# Mutating a minibinder against a ribosome hibernation-promoting factor

The target is an HPF/YfiA-family ribosome hibernation-promoting factor from Phenylobacterium.

Target sequence: MQVRVTGKQVDVGAAFRERAADELSACVGKHFERGGRADVVLGREGHAFKVDCEVTLTSGQQLTSHGTGEDAHQALDAAVTRMEQQVRRLTERLKDHHPQALAKQREHAARFVAQPTD

Starting binder: SEEEKDAYFYALGLTLKELYDAGNTKLFFRTVRKIGNDPELKKEFLTIAELMDAKSKKEGEKSLYEFLTSFLEKFDEYVKANQ

Folding the sequences together gives this model.
Amino acid sequence: MQVRVTGKQVDVGAAFRERAADELSACVGKHFERGGRADVVLGREGHAFKVDCEVTLTSGQQLTSHGTGEDAHQALDAAVTRMEQQVRRLTERLKDHHPQALAKQREHAARFVAQPTD
Amino acid sequence: SEEEKDAYFYALGLTLKELYDAGNTKLFFRTVRKIGNDPELKKEFLTIAELMDAKSKKEGEKSLYEFLTSFLEKFDEYVKANQ
Repeated sequence: MQVRVTGKQVDVGAAFRERAADELSACVGKHFERGGRADVVLGREGHAFKVDCEVTLTSGQQLTSHGTGEDAHQALDAAVTRMEQQVRRLTERLKDHHPQALAKQREHAARFVAQPTD
Repeated sequence: SEEEKDAYFYALGLTLKELYDAGNTKLFFRTVRKIGNDPELKKEFLTIAELMDAKSKKEGEKSLYEFLTSFLEKFDEYVKANQ
């Protein structure tokens, strides 16, 4: 997964860049093998650091998170933890479909399939 | 409701797999084109199809997983195949 890391009036160290890339790629790739792209912005909020993450899946679905901390790595930890929650919430949309409810939707899908394009 | 829409797109993905497995290429490609030529429908369907792919891999449903992975990779190609 391609991860772009940008500093907003803050220098981005190589260790932070590598951690951001590795952790976001693992977070997304655990559930979405085709991955996506991510944009990470490291900045300051007062005396604290702020990390903003935006993940765009190959479907076009976007997920966002933010985190703060006393140092950049703490802010990243918070942002990644929240991103993991967003990814998990997305994957739960298909949690447990009952056979009878699925059969009803199968009929709707069959009707769509049978409908001509003209 | 959003749950009904998710269930519908899930069922549509399963129906496409059945068409593909049965060799019903006419209905398969016609359906793919109808989805792909409607931007809102495409986005909603592909979101669910990606979730189906992830779920089938996690649950070890190899036939469904292999279909969905290939289908998602080739989706745009399938939309354009007979244009």

All structures and effects described here are computed, not measured by experiment.

## Step 1: Tyr8→Lys and Lys34→Tyr

In binder helix 1, Tyr8 rests against the target's His108 and Ala109. In helix 2, Lys34 touches target Phe112 and Thr117 and hydrogen-bonds to the backbone of Phe112 and Gln115.

The pair gives a much worse predicted binder and is discarded. Lys8 shifts to target Gln105, while Tyr34 keeps only a contact with Phe112. Binder Ile35 and Leu41 also lose Phe112. The missing backbone bonds and looser packing probably matter, though neither mutation can be blamed individually.

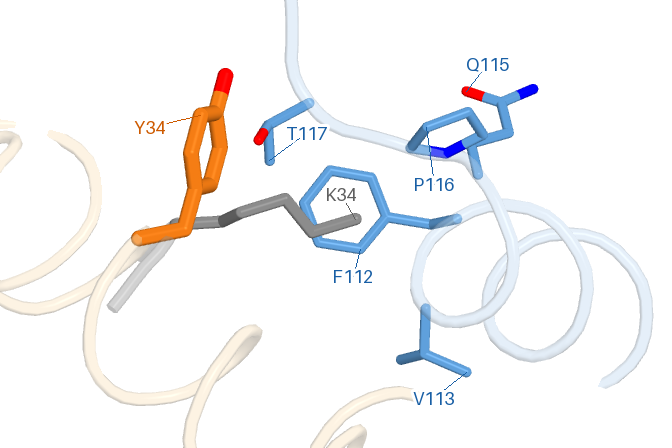
Lys34→Tyr near target Phe112, Gln115 and Thr117, with the old side chain gray, the new one orange and target residues blue. In every panel, a dashed line is a polar contact in that particular model; the text counts only contacts that most of the models share.

## Step 2: Arg30→Val and Leu51→Trp

Binder Arg30, in helix 2, hydrogen-bonds to the target backbone at Val113 and Ala114. Leu51, in helix 3, sits among target Phe32, Leu90, Arg93 and Leu94.

With these mutations, the binder is expected to bind far worse, so both are dropped. The complex cannot be modelled reliably, leaving no new contacts to inspect. Valine's side chain cannot hydrogen-bond, and tryptophan may overfill leucine's space.

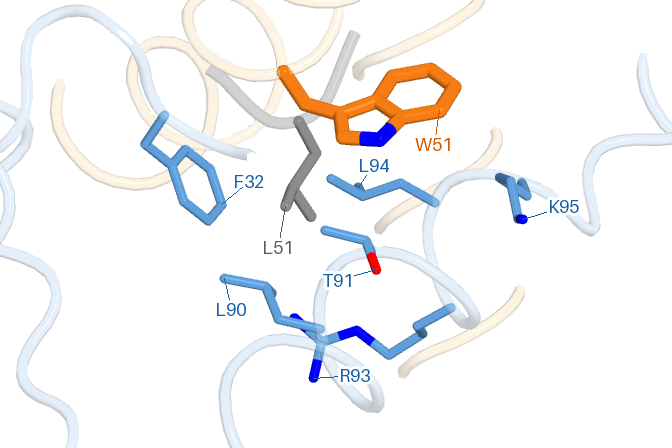
Leu51→Trp among target Phe32, Leu90, Arg93 and Leu94.

## Step 3: Leu12→Tyr

Leu12, in binder helix 1, lies against the target's Ala109 and Phe112.

Following this mutation, predicted binding is reduced, and leucine stays. Tyr12 keeps both partners and adds target His108, but binder Tyr8 loses Ala109, Leu14 loses Leu102 and Ile48 loses Leu94. The larger ring may disturb the surrounding fit.

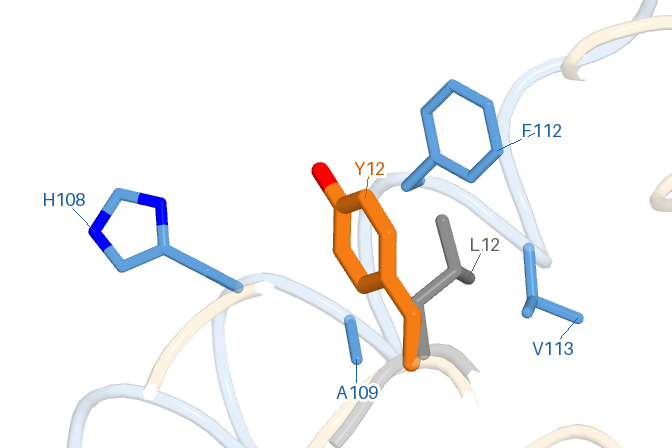
Leu12→Tyr beside target His108, Ala109 and Phe112.

## Step 4: Glu50→Lys and Glu73→Ser

Glu50, in binder helix 3, touches target Phe32 and Ser59, forms a salt bridge with Arg34, and hydrogen-bonds to Thr58 and Ser59. Glu73, in helix 4, only grazes that arginine.

The result is little change in predicted binding, and the starting sequence remains the best design so far. Lys50 touches only target Ser59, and Ser73 has no stable partner. However, binder Asp53 and Thr69 now engage target Arg34 through a salt bridge and a hydrogen bond, which may offset the loss.

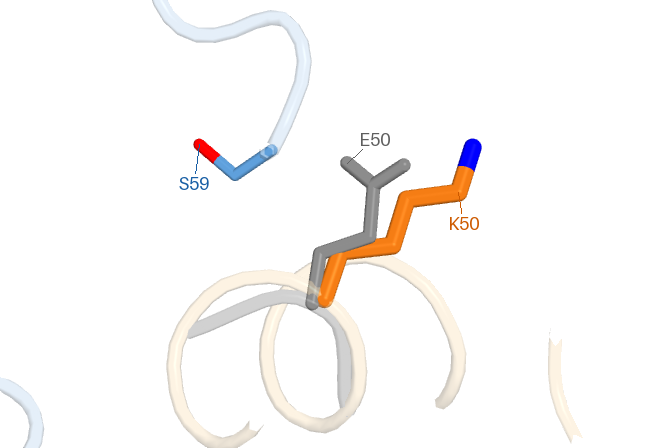
Glu50→Lys near target Ser59, with the old binder superimposed on the new pose.

## Step 5: Asp53→Arg and Ala54→Ile

Both positions lie in binder helix 3. Asp53 has no lasting contact with the target, and Ala54 just brushes target His31.

Given this pair, the binder is predicted to bind far better, and it becomes the best design so far. Arg53 lies along target Glu33 and forms a salt bridge with it, while Ile54 meets Phe32. Binder Glu50 loses its hydrogen bonds to target Thr58 and Ser59. Complementary charge and added hydrophobic burial plausibly outweigh that loss, but the two mutations' shares cannot be separated.

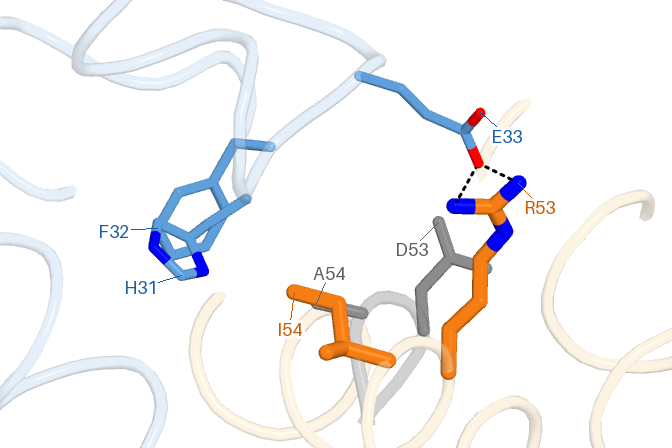
Asp53→Arg and Ala54→Ile beside target His31, Phe32 and Glu33.

## Step 6: Leu51→Phe

Binder Leu51 occupies the largely hydrophobic site formed by target Phe32, Leu90, Arg93 and Leu94.

After this mutation, predicted binding falls sharply, so leucine is retained. Phe51 touches target Thr91 and Leu94 but loses Phe32, Leu90 and Arg93. Hydrophobicity alone seems insufficient: a flat, rigid ring probably cannot settle where leucine does.

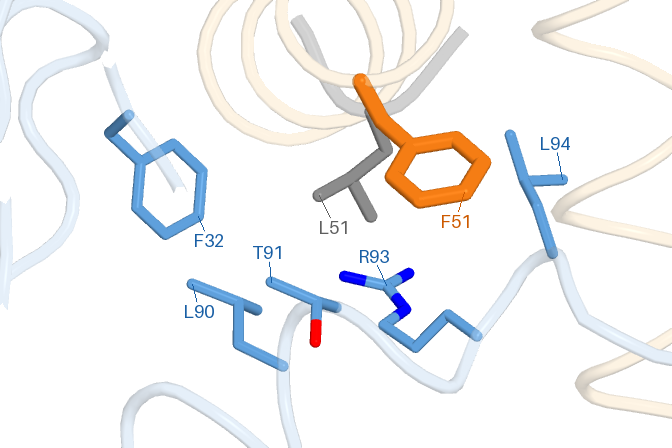
Leu51→Phe among target Phe32, Leu90, Thr91, Arg93 and Leu94.

## Step 7: Glu18→Gln and Leu46→Asp

Glu18, in binder helix 1, forms a salt bridge with target Arg106. Leu46, in helix 3, leans on target Ser59.

Together they leave predicted binding about the same, and neither is kept. Gln18 hardly reaches target Arg106, and binder Thr15 loses its hydrogen bond to that arginine. Asp46 holds on to target Ser59 and gains a salt bridge with Arg34. The gain and losses may roughly cancel.

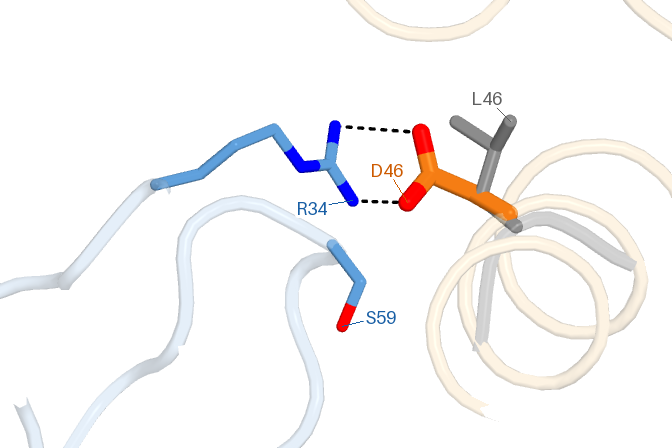
Leu46→Asp near target Arg34 and Ser59.

## Step 8: Ala7→Leu

Ala7, in binder helix 1, touches the target's Gln105.

With leucine here, the binder is expected to bind better, and this becomes the best design so far. Leu7 keeps Gln105 and extends to target His97, Ala101 and Leu102, probably filling space that alanine leaves empty. Elsewhere, binder Lys55 gains a salt bridge with target Asp96, although binder Glu59 also brings a like charge close to that aspartate.

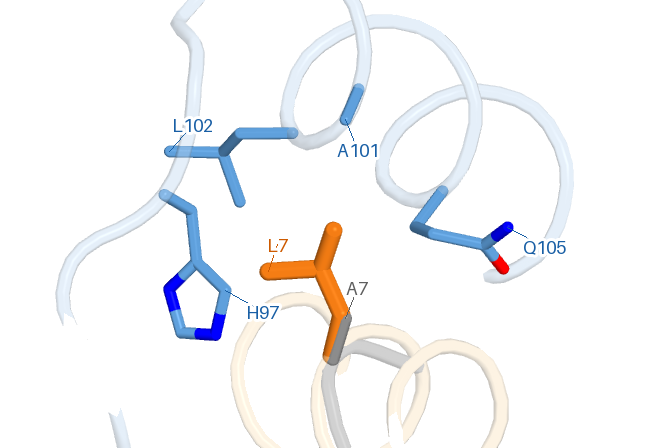
Ala7→Leu among target His97, Ala101, Leu102 and Gln105.

## Step 9: Glu3→Asp and Leu12→Ile

In binder helix 1, Glu3 skims target Lys95, while Leu12 contacts Ala109 and Phe112.

Following these mutations, predicted binding is essentially unaltered, so neither carries forward. Asp3 remains marginal, and Ile12 keeps leucine's partners. Position 12 appears to tolerate an aliphatic side chain of the same size more readily than it does tyrosine.

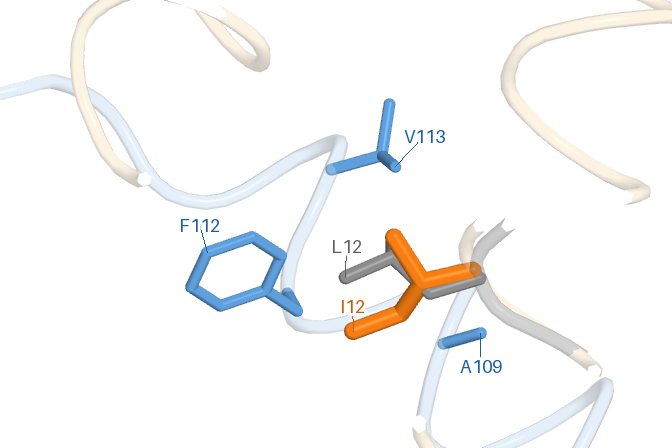
Leu12→Ile beside target Ala109, Phe112 and Val113.

## Step 10: Leu12→Tyr and Leu51→His

Binder Leu12 sits against target Ala109 and Phe112, and Leu51 against target Phe32, Leu90 and Leu94.

The combination makes a far worse predicted binder and is set aside. No dependable pose emerges. Tyr12 is already unfavorable alone in step 3, and His51 may add to the damage by bringing a polar ring into a hydrophobic site.

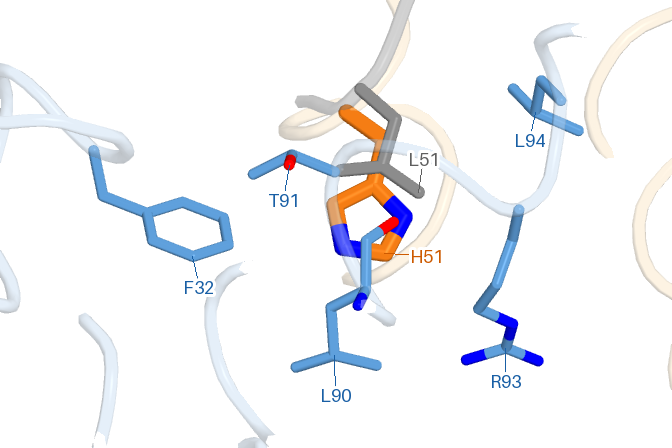
Leu51→His among target Phe32, Leu90 and Leu94.

## Step 11: Leu14→Tyr

Leu14, in binder helix 1, makes a hydrophobic contact with target Leu102.

Given tyrosine here, the binder is predicted to bind worse, so Leu14 stays. Tyr14 loses Leu102 and only grazes target Arg106. The ring apparently gives up a useful leucine-to-leucine contact without finding a replacement.

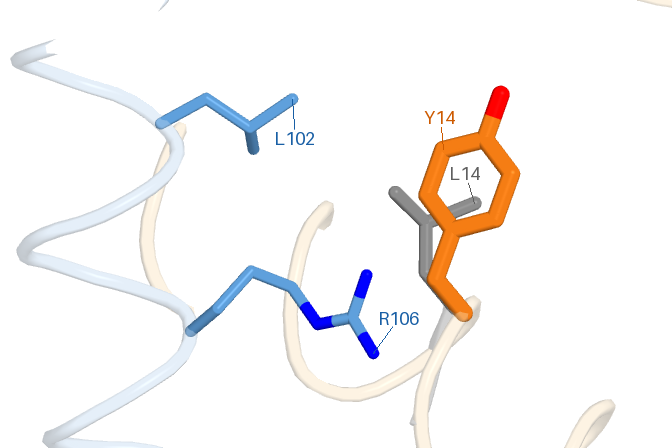
Leu14→Tyr near target Leu102 and Arg106.

## Step 12: Leu7→Ile

Binder Leu7 nestles among target His97, Ala101, Leu102 and Gln105.

After the swap, predicted binding is weaker, and leucine is kept. Ile7 touches the same residues, so the contacts do not explain the result. Isoleucine branches closer to the backbone, which might suit the helix or the local shape less well.

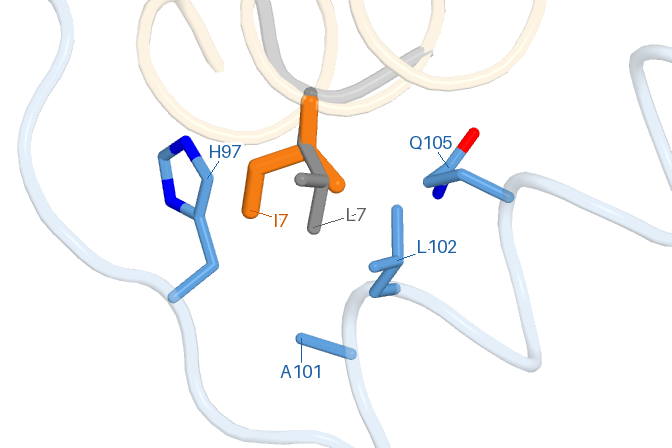
Leu7→Ile among target His97, Ala101, Leu102 and Gln105.

## Step 13: Tyr65→Glu

Tyr65, in binder helix 4, now makes only glancing contact with target Glu33.

The mutation brings no appreciable change in predicted binding and is not adopted. Glu65 has no persistent target contact, suggesting that this position contributes little in the current design.

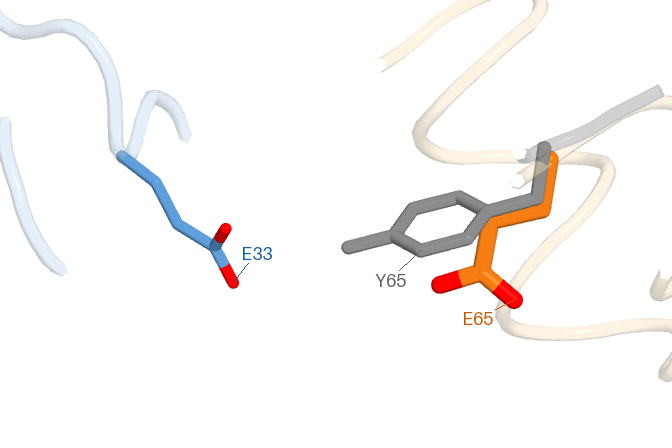
Tyr65→Glu near target Glu33.

## Step 14: Glu50→Tyr

Binder Glu50 touches target Phe32 and retains its salt bridge with Arg34.

With this mutation, the binder is expected to bind much worse, so glutamate stays. Tyr50 contacts target Phe32 and Ser59 and hydrogen-bonds to Thr58, but the salt bridge disappears, as does that between binder Lys55 and target Asp96. Step 4 also removes Glu50, at little apparent cost, but there Asp53 takes over Arg34. With arginine now at binder position 53, that rescue is unavailable, which may explain the difference.

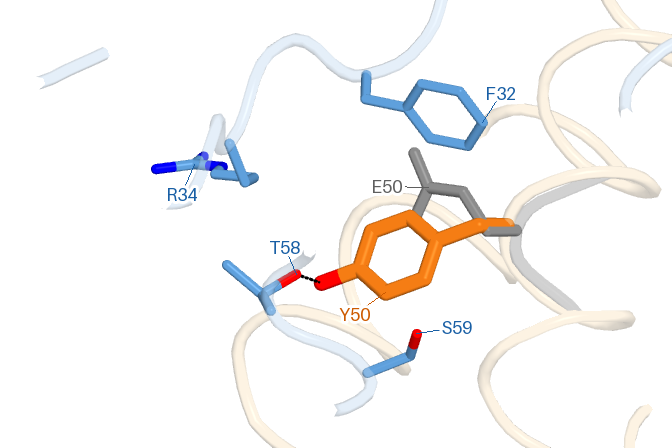
Glu50→Tyr near target Phe32, Arg34, Thr58 and Ser59.

## Step 15: Ile54→Leu and Ser56→Ala

In binder helix 3, Ile54 rests on target Phe32, while Ser56 has no regular target partner.

Following this pair, predicted binding is reduced, and both are dropped. Leu54 keeps Phe32 and adds target His31, and Ala56 finds no steady partner either. These contacts offer no clear explanation, and either mutation could be responsible.

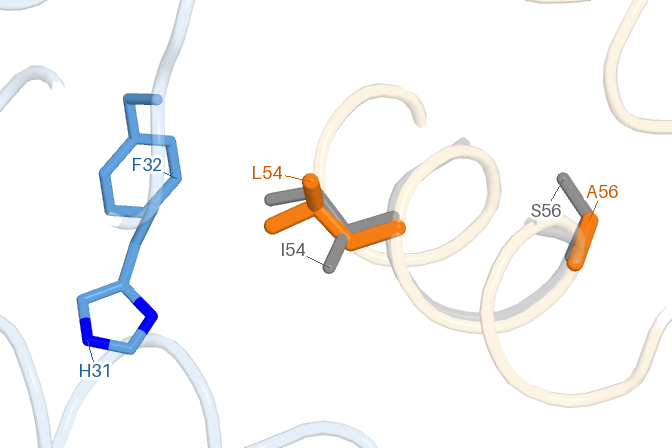
Ile54→Leu and Ser56→Ala, shown with target His31 and Phe32.

## Step 16: Asp6→Glu and Tyr8→Phe

In binder helix 1, Asp6 lies against target Arg93 and forms a salt bridge with it. Tyr8 contacts target His108 and Ala109.

The pair yields a much worse predicted binder and is not kept. Glu6 preserves the salt bridge but loses the close packing, while Phe8 keeps tyrosine's partners and adds target Phe112. The longer acid or the missing hydroxyl may matter, but these modest contact changes do not account for so large a drop.

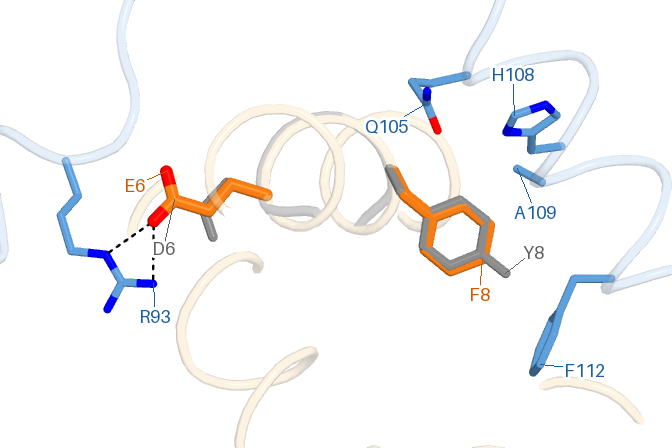
Asp6→Glu and Tyr8→Phe with target Arg93, His108, Ala109 and Phe112.

## The final design

The best design overall comes from step 8 and carries Ala7→Leu, Asp53→Arg and Ala54→Ile. Its interface is modelled with confidence, and it is predicted to bind far better than the starting binder.

Final sequence: SEEEKDLYFYALGLTLKELYDAGNTKLFFRTVRKIGNDPELKKEFLTIAELMRIKSKKEGEKSLYEFLTSFLEKFDEYVKANQ

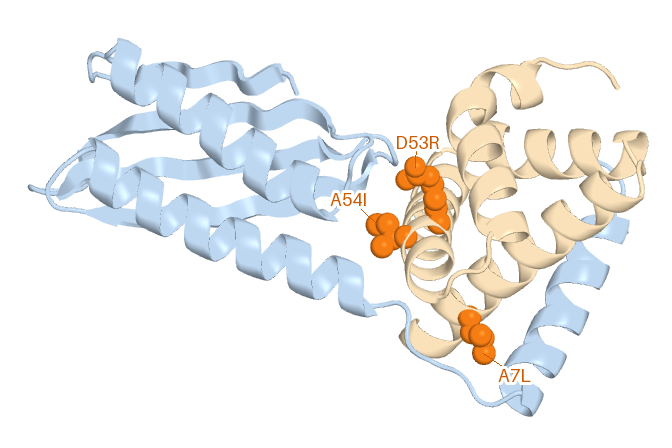
The final complex, with the target pale blue, the binder pale orange and the side chains that differ from the start as orange spheres.

## What this target wants from a binder

The predictions favor well-fitted aliphatic side chains. On binder helix 1, that means Leu7 near target Ala101 and Leu102, Leu14 against Leu102, and leucine or isoleucine at position 12 against Ala109 and Phe112. On helix 3, it means Leu51 among target Phe32, Leu90 and Leu94, with Ile54 also on Phe32.

Around these, the favored design pairs opposite charges: binder Glu50 with target Arg34, Arg53 with Glu33, Asp6 with Arg93, and Glu18 with Arg106. It also keeps binder Tyr8 against target His108 and Ala109, and uses Arg30 and Lys34 to hydrogen-bond to the target backbone from Phe112 to Gln115. Of these, only Glu50 is tested alone, so the others' individual importance is less certain.

The predictions argue against aromatic rings at binder positions 12, 14, 50 and 51, and against leaving target Arg34 without an acidic partner. They also caution against treating similar residues as interchangeable: isoleucine appears acceptable at position 12 but falls short of leucine at position 7.